Researcher: The target is an ISAon1 family transposase N-terminal region protein from Muribaculaceae, possibly one domain of it: MKTADAFWQFLPEGLDELFEMVKFEKTDQSYDIWLDEKKKLSDEDFRNPNIVARGYTDYVTVQDYPMRGRPVFLHMRKNKWWDKKDQRDILI

The starting design is a 70-residue minibinder: MIFSKEEQKKILKKAEKLGKKNGIPYKDALSFARIMLALHSGINATPNMSSFEKYFEKFFRKVKKRRKKQ

The predicted pose of the binder on its target:
Amino acid sequence: MKTADAFWQFLPEGLDELFEMVKFEKTDQSYDIWLDEKKKLSDEDFRNPNIVARGYTDYVTVQDYPMRGRPVFLHMRKNKWWDKKDQRDILI
Amino acid sequence: MIFSKEEQKKILKKAEKLGKKNGIPYKDALSFARIMLALHSGINATPNMSSFEKYFEKFFRKVKKRRKKQ
């Protein structure tokens, strides 16, 4: 059993469909979990020729419910997309 | 992205309805929505309510599909 599979049990069901766990740390004070949004999210957005991939956002720390008395910090980032028509970064 | 308190309430209520429609436990649907609200609030980008709602629909459909396979 992979360590990541065990920790998905403490997160909302289905989050693993959208995010990949890329790092995990257990300290004396917290659980810290790094989640990167998966590259393949939507067929609709893929069909728009003005939208192109542009790396990731910065990590944002989101606190989830404590796990066995320790706070859980999720360090999450999303794919960043470029809208060529409007010349700006967007989220999908 | 900054949603008003009223918009956040609407998003959470929609997440609850979509979760129920797709057979997702209430706790998971709301926890997911709260996490996504916090994440999007911390990211400086230009989303809109419609894109956010589409994201929820796709998420819940994926979870429902996975549960059927299991």

Where does it sit?

Modeller: All structures and outcomes here are computed, not measured. The binder's second helix lies across a hydrophobic patch including target Pro12, Leu15, Leu18, Phe19 and Met76. The following loop reaches target Leu91, and the third helix faces the target's acidic Glu13, Asp16 and Glu17.

Researcher: What does K27R do in the second helix?

Modeller: The calculation favors it, so it becomes the reference, the design that subsequent substitutions build on and are compared with. Lysine has no stable partner, whereas arginine rests against target Tyr65. Its flat guanidinium group plausibly suits the aromatic ring.

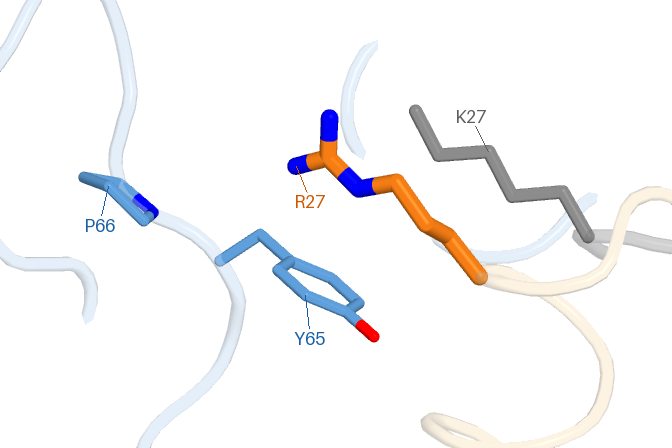
K27R beside target Tyr65 and Pro66, with the old side chain gray, the new one orange and target residues blue. Here and below, any dashes link polar atoms that lie close in one sampled model; the discussion ignores those that don't recur across predictions.

Researcher: And I35M/K62R?

Modeller: This variant is favored and becomes the reference. Flexible Met35 keeps the binder's contacts with target Leu74 and Met76 and adds Pro12 and Leu15. On the binder's third helix, Arg62 forms a salt bridge with target Glu17, which lysine only grazes. Either substitution could carry the gain.

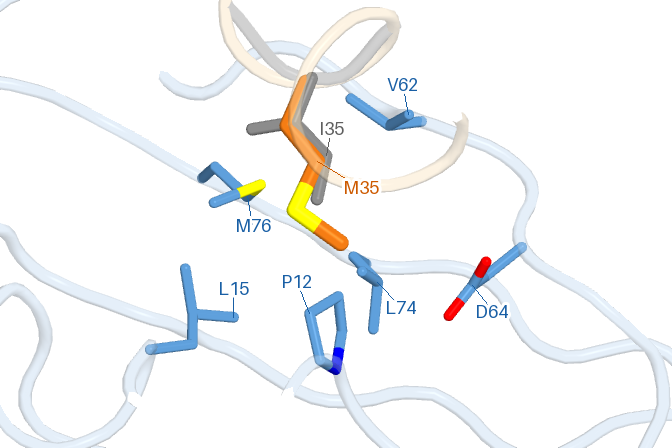
I35M among target Pro12, Leu15, Leu74 and Met76.

Researcher: What about A45V/F59I?

Modeller: It is disfavored. Valine in the loop gains packing against target Arg88 and Ile90, but isoleucine keeps only Leu18 from phenylalanine's target partners Gly14, Leu15 and Leu18. Binder Arg62 also loses its salt bridge. These losses may outweigh the gain.

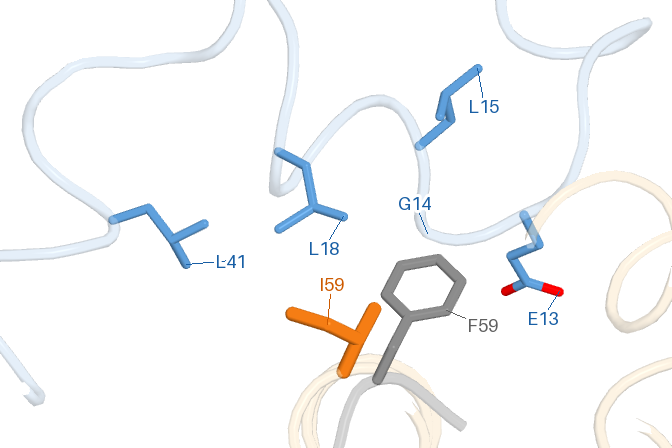
F59I near target Gly14, Leu15 and Leu18.

Researcher: How does R27I/N44W/F59L fare?

Modeller: The calculation strongly disfavors it. Isoleucine still meets target Tyr65, and tryptophan gains packing against target Thr57, Asp89 and Leu91, but leucine misses target Leu15. No single cause is isolated, and the added loop contacts do not rescue the variant.

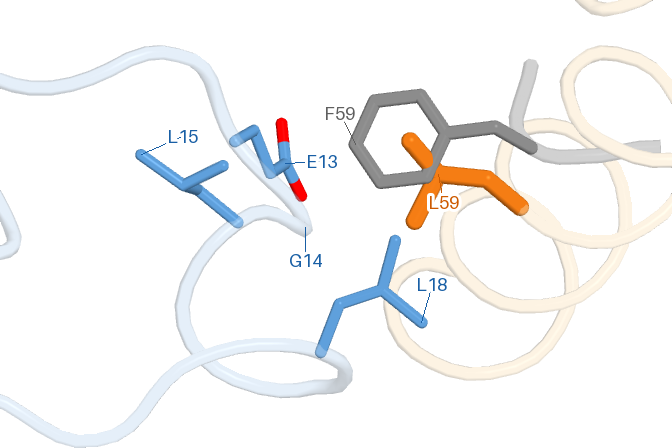
F59L near target Gly14, Leu15 and Leu18.

Researcher: And A38L/I43M?

Modeller: That pair is strongly disfavored. Leucine settles against target Val62, while methionine trades target Asp89 for Thr57. Binder Ser31 loses its hydrogen bond to target Asp64, and binder Arg62 its salt bridge, so the longer side chains may disturb the fit elsewhere.

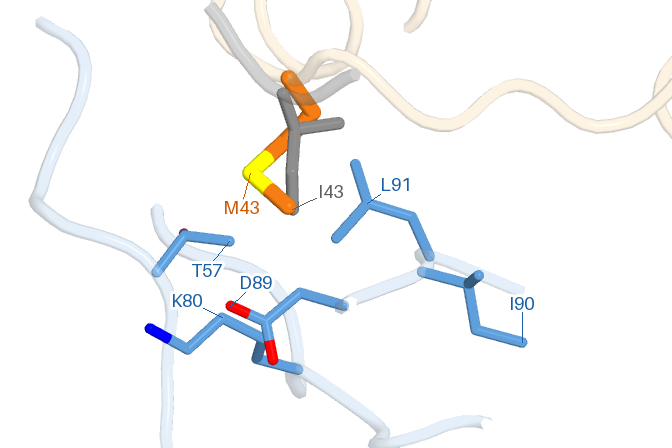
I43M near target Thr57, Lys80, Asp89 and Leu91.

Researcher: What happens with R34I/V63K/R67N?

Modeller: It is heavily disfavored, with no reliable placement of the binder. In the reference, binder Arg34 only brushes the target, while Val63 and Arg67 both contact target Glu13, the arginine through a salt bridge. Losing that pairing may contribute.

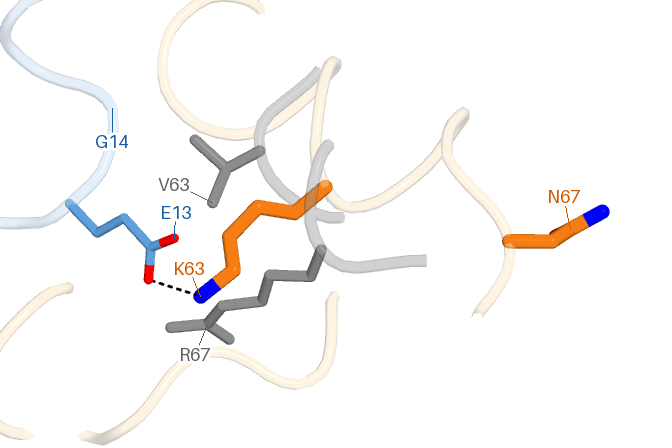
V63K/R67N beside target Glu13 and Gly14.

Researcher: What about F32H alone?

Modeller: The calculation disfavors it. Histidine keeps target Leu15, adds Pro12 and hydrogen-bonds to the Glu13 backbone, but gives up Leu18. The hydrophobic surface there seems to prefer phenylalanine to a smaller, polar ring.

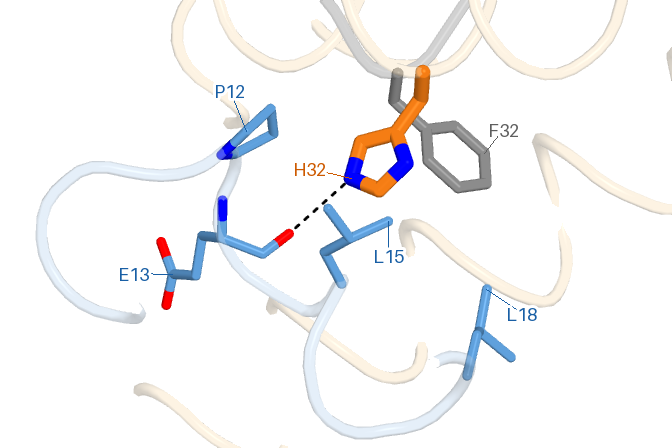
F32H among target Pro12, Glu13, Leu15 and Leu18.

Researcher: And F59Y?

Modeller: It is disfavored. Tyrosine keeps phenylalanine's partners, yet the binder shifts, and its Asp28 and Ser31 leave target Pro12. Accommodating the extra hydroxyl may cost contacts on the neighboring helix.

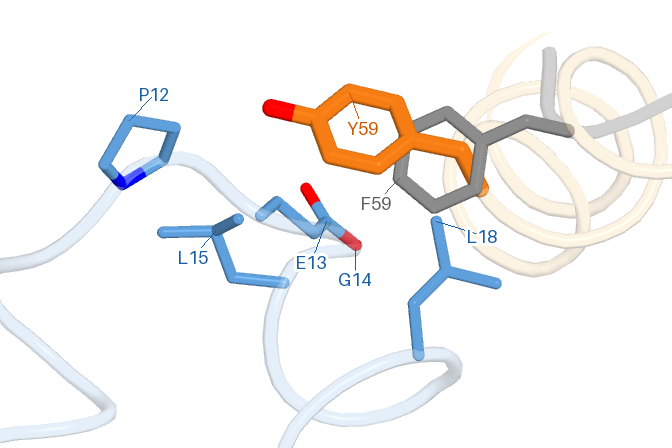
F59Y near target Pro12, Gly14, Leu15 and Leu18.

Researcher: What does N44V do in the loop?

Modeller: The calculation is essentially indifferent, and the reference stays. Asparagine only skims target Asp89 and valine finds no lasting partner, so little seems to be at stake.

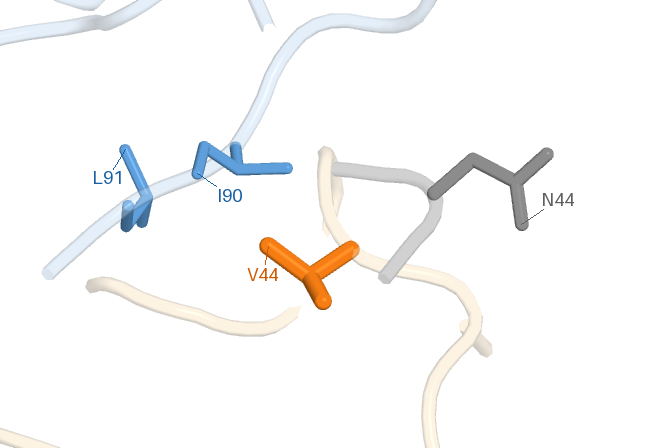
N44V near target Ile90 and Leu91.

Researcher: How about M35I/I43Q/F59W?

Modeller: This combination is strongly disfavored. Restoring isoleucine gives up target Pro12 and Leu15. Glutamine exchanges target Lys80 and Asp89 for Thr57, and tryptophan hydrogen-bonds to the target Glu13 backbone but also loses Leu15. Poorer coverage of that leucine is one possible cause.

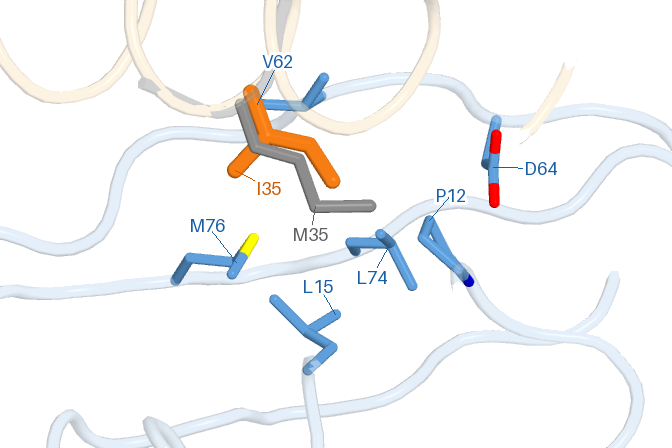
M35I among target Pro12, Leu15, Leu74 and Met76.

Researcher: And R27F/R62A/R67Q?

Modeller: It is disfavored by a wide margin. Phenylalanine retains target Tyr65, but alanine and glutamine cannot form the arginines' salt bridges to target Glu17 and Glu13. Removing positive charge opposite this acidic stretch probably hurts.

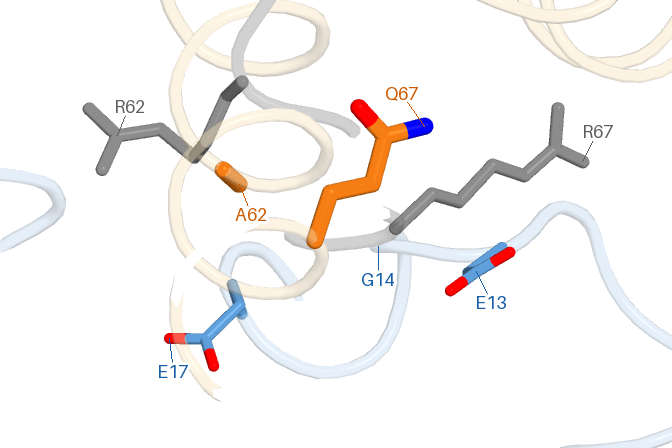
R62A/R67Q opposite target Glu13, Gly14 and Glu17.

Researcher: What comes of F32L/I43M?

Modeller: The calculation strongly disfavors it. Leucine touches target Pro12 instead of Leu15 and Leu18, and methionine loses target Lys80. Both replacements are hydrophobic, which suggests that shape matters too.

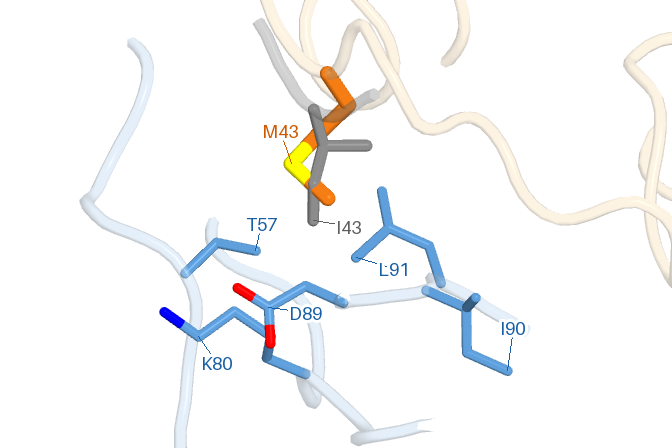
I43M beside target Lys80, Asp89 and Leu91.

Researcher: And L39D/I43R/V63D?

Modeller: It is heavily disfavored, and its pose is too uncertain for reading contacts. Charges replace hydrophobic side chains throughout. Binder Leu39 normally nestles against target Phe19, Val60 and Met76, where burying aspartate should be costly, and binder Asp63 could repel target Glu13.

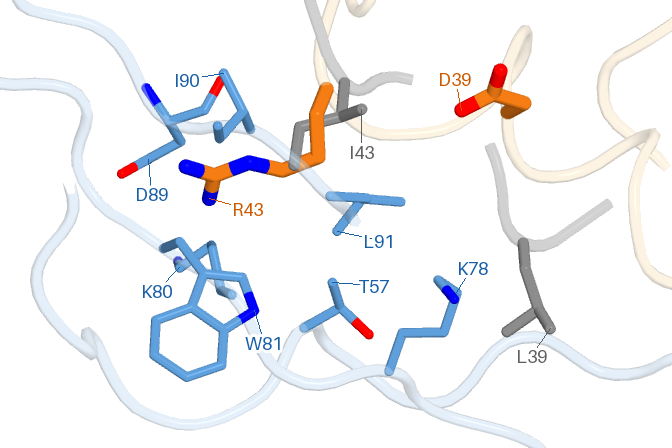
L39D/I43R laid onto the earlier design's pose, near target Thr57, Lys78, Lys80 and Leu91.

Researcher: What about R27A/R34M?

Modeller: This variant is disfavored. Alanine loses target Tyr65, methionine loses arginine's glancing contact with target Val62 and Tyr65, and the binder shifts. That fits a useful role for binder Arg27, though both substitutions may matter.

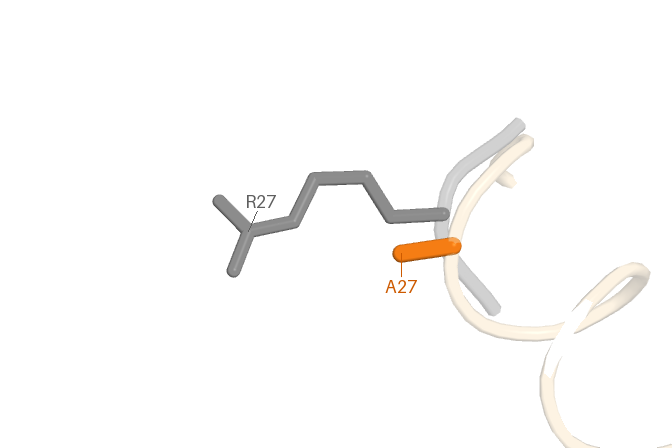
R27A, with the old binder laid onto the new pose and no target residue close enough to draw.

Researcher: How does L39A/I43A/R62E fare?

Modeller: It is strongly disfavored, and no dependable pose emerges. The alanines probably leave gaps where leucine meets target Phe19 and Met76 and isoleucine meets target Leu91. Glutamate also replaces the positive partner of target Glu17 with a like charge.

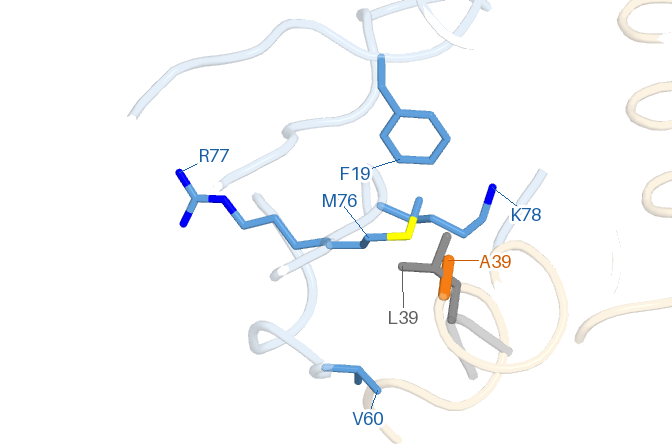
L39A among target Phe19, Val60, Met76, Arg77 and Lys78.

Researcher: And R27L/R62D?

Modeller: The calculation disfavors it sharply. Leucine fails to hold target Tyr65, and aspartate sits against target Glu17, turning a salt bridge into likely repulsion.

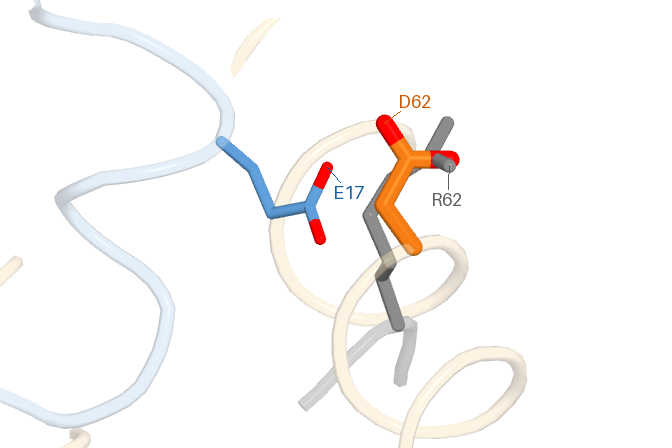
R62D beside target Glu17.

Researcher: What does S31N/F32N/L39V do?

Modeller: It is strongly disfavored. Binder Asn31 lacks serine's hydrogen bond to target Asp64. Binder Asn32 swaps packing against target Leu15 and Leu18 for a hydrogen bond to the Glu13 backbone, and the shorter valine no longer reaches target Phe19, Val60 or Arg77. Together they appear to hollow out the hydrophobic center.

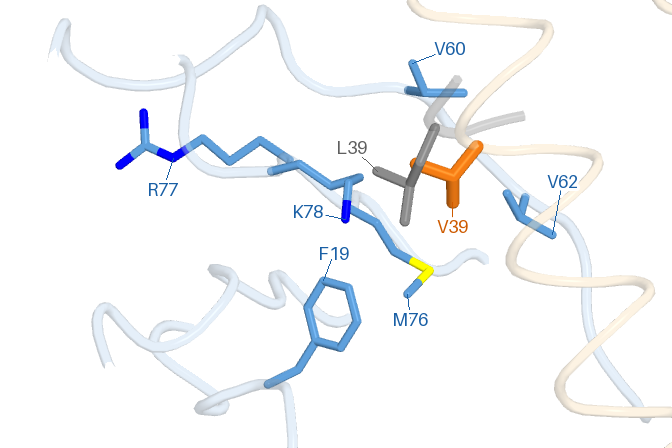
L39V among target Phe19, Val60, Met76 and Lys78.

Researcher: And G42Q/N44D/T46P?

Modeller: The calculation favors this variant, making it the reference. Where glycine offers no steady contact, glutamine lies against target Thr57 and Val60 and hydrogen-bonds to the Asp58 backbone. Aspartate has no stable partner, and proline, like threonine, just grazes target Arg88. Glutamine makes the visible gain, but proline might stiffen the loop, and their effects are not separated.

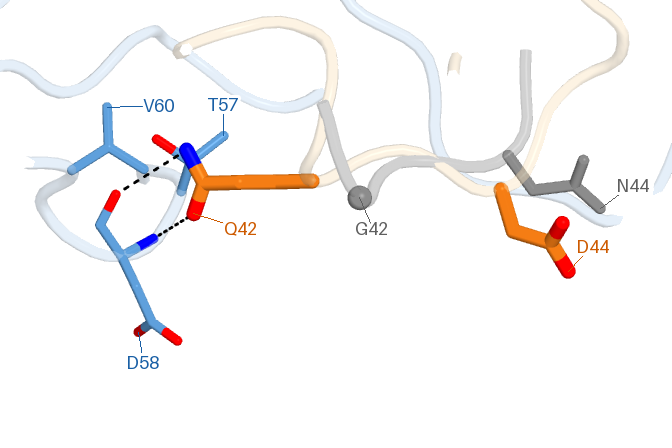
G42Q/N44D near target Thr57, Asp58 and Val60.

Researcher: Which design is best overall?

Modeller: The one carrying K27R/I35M/G42Q/N44D/T46P/K62R, which is strongly favored over the start and has a confidently predicted interface: MIFSKEEQKKILKKAEKLGKKNGIPYRDALSFARMMLALHSQIDAPPNMSSFEKYFEKFFRRVKKRRKKQ

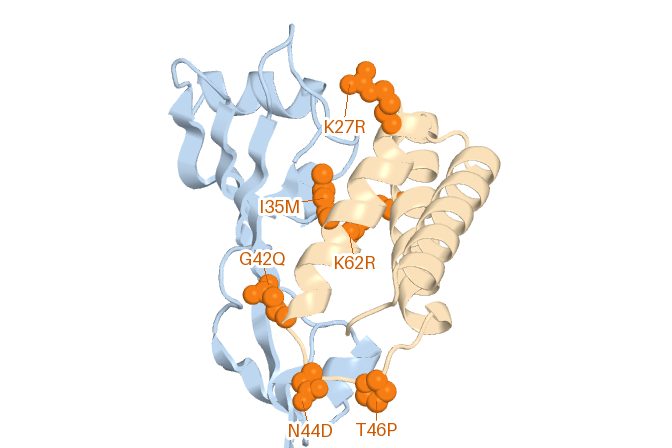
The final complex, with the target pale blue, the binder pale orange and side chains that differ from the start as orange spheres.

Researcher: What does this target want from a binder?

Modeller: The predictions favor a closely fitted hydrophobic center. Binder Phe32 and Phe59 cover target Leu15 and Leu18, binder Met35 spans target Pro12 and Met76, binder Leu39 meets target Phe19 and Val60, and binder Ile43 reaches target Leu91.

Around that center, they favor binder Arg27 against target Tyr65, arginines at binder positions 62, 66 and 67 facing the acidic stretch, and possibly binder Gln42 at the target Asp58 backbone. Single substitutions support the binder's Arg27, Phe32 and Phe59, while the rest is inferred from combined changes and contacts.

They argue against shrinking or charging the central side chains, making either phenylalanine more polar, and placing acids opposite the target's glutamates. An extra hydrogen bond or loop contact is unlikely to repay lost central packing.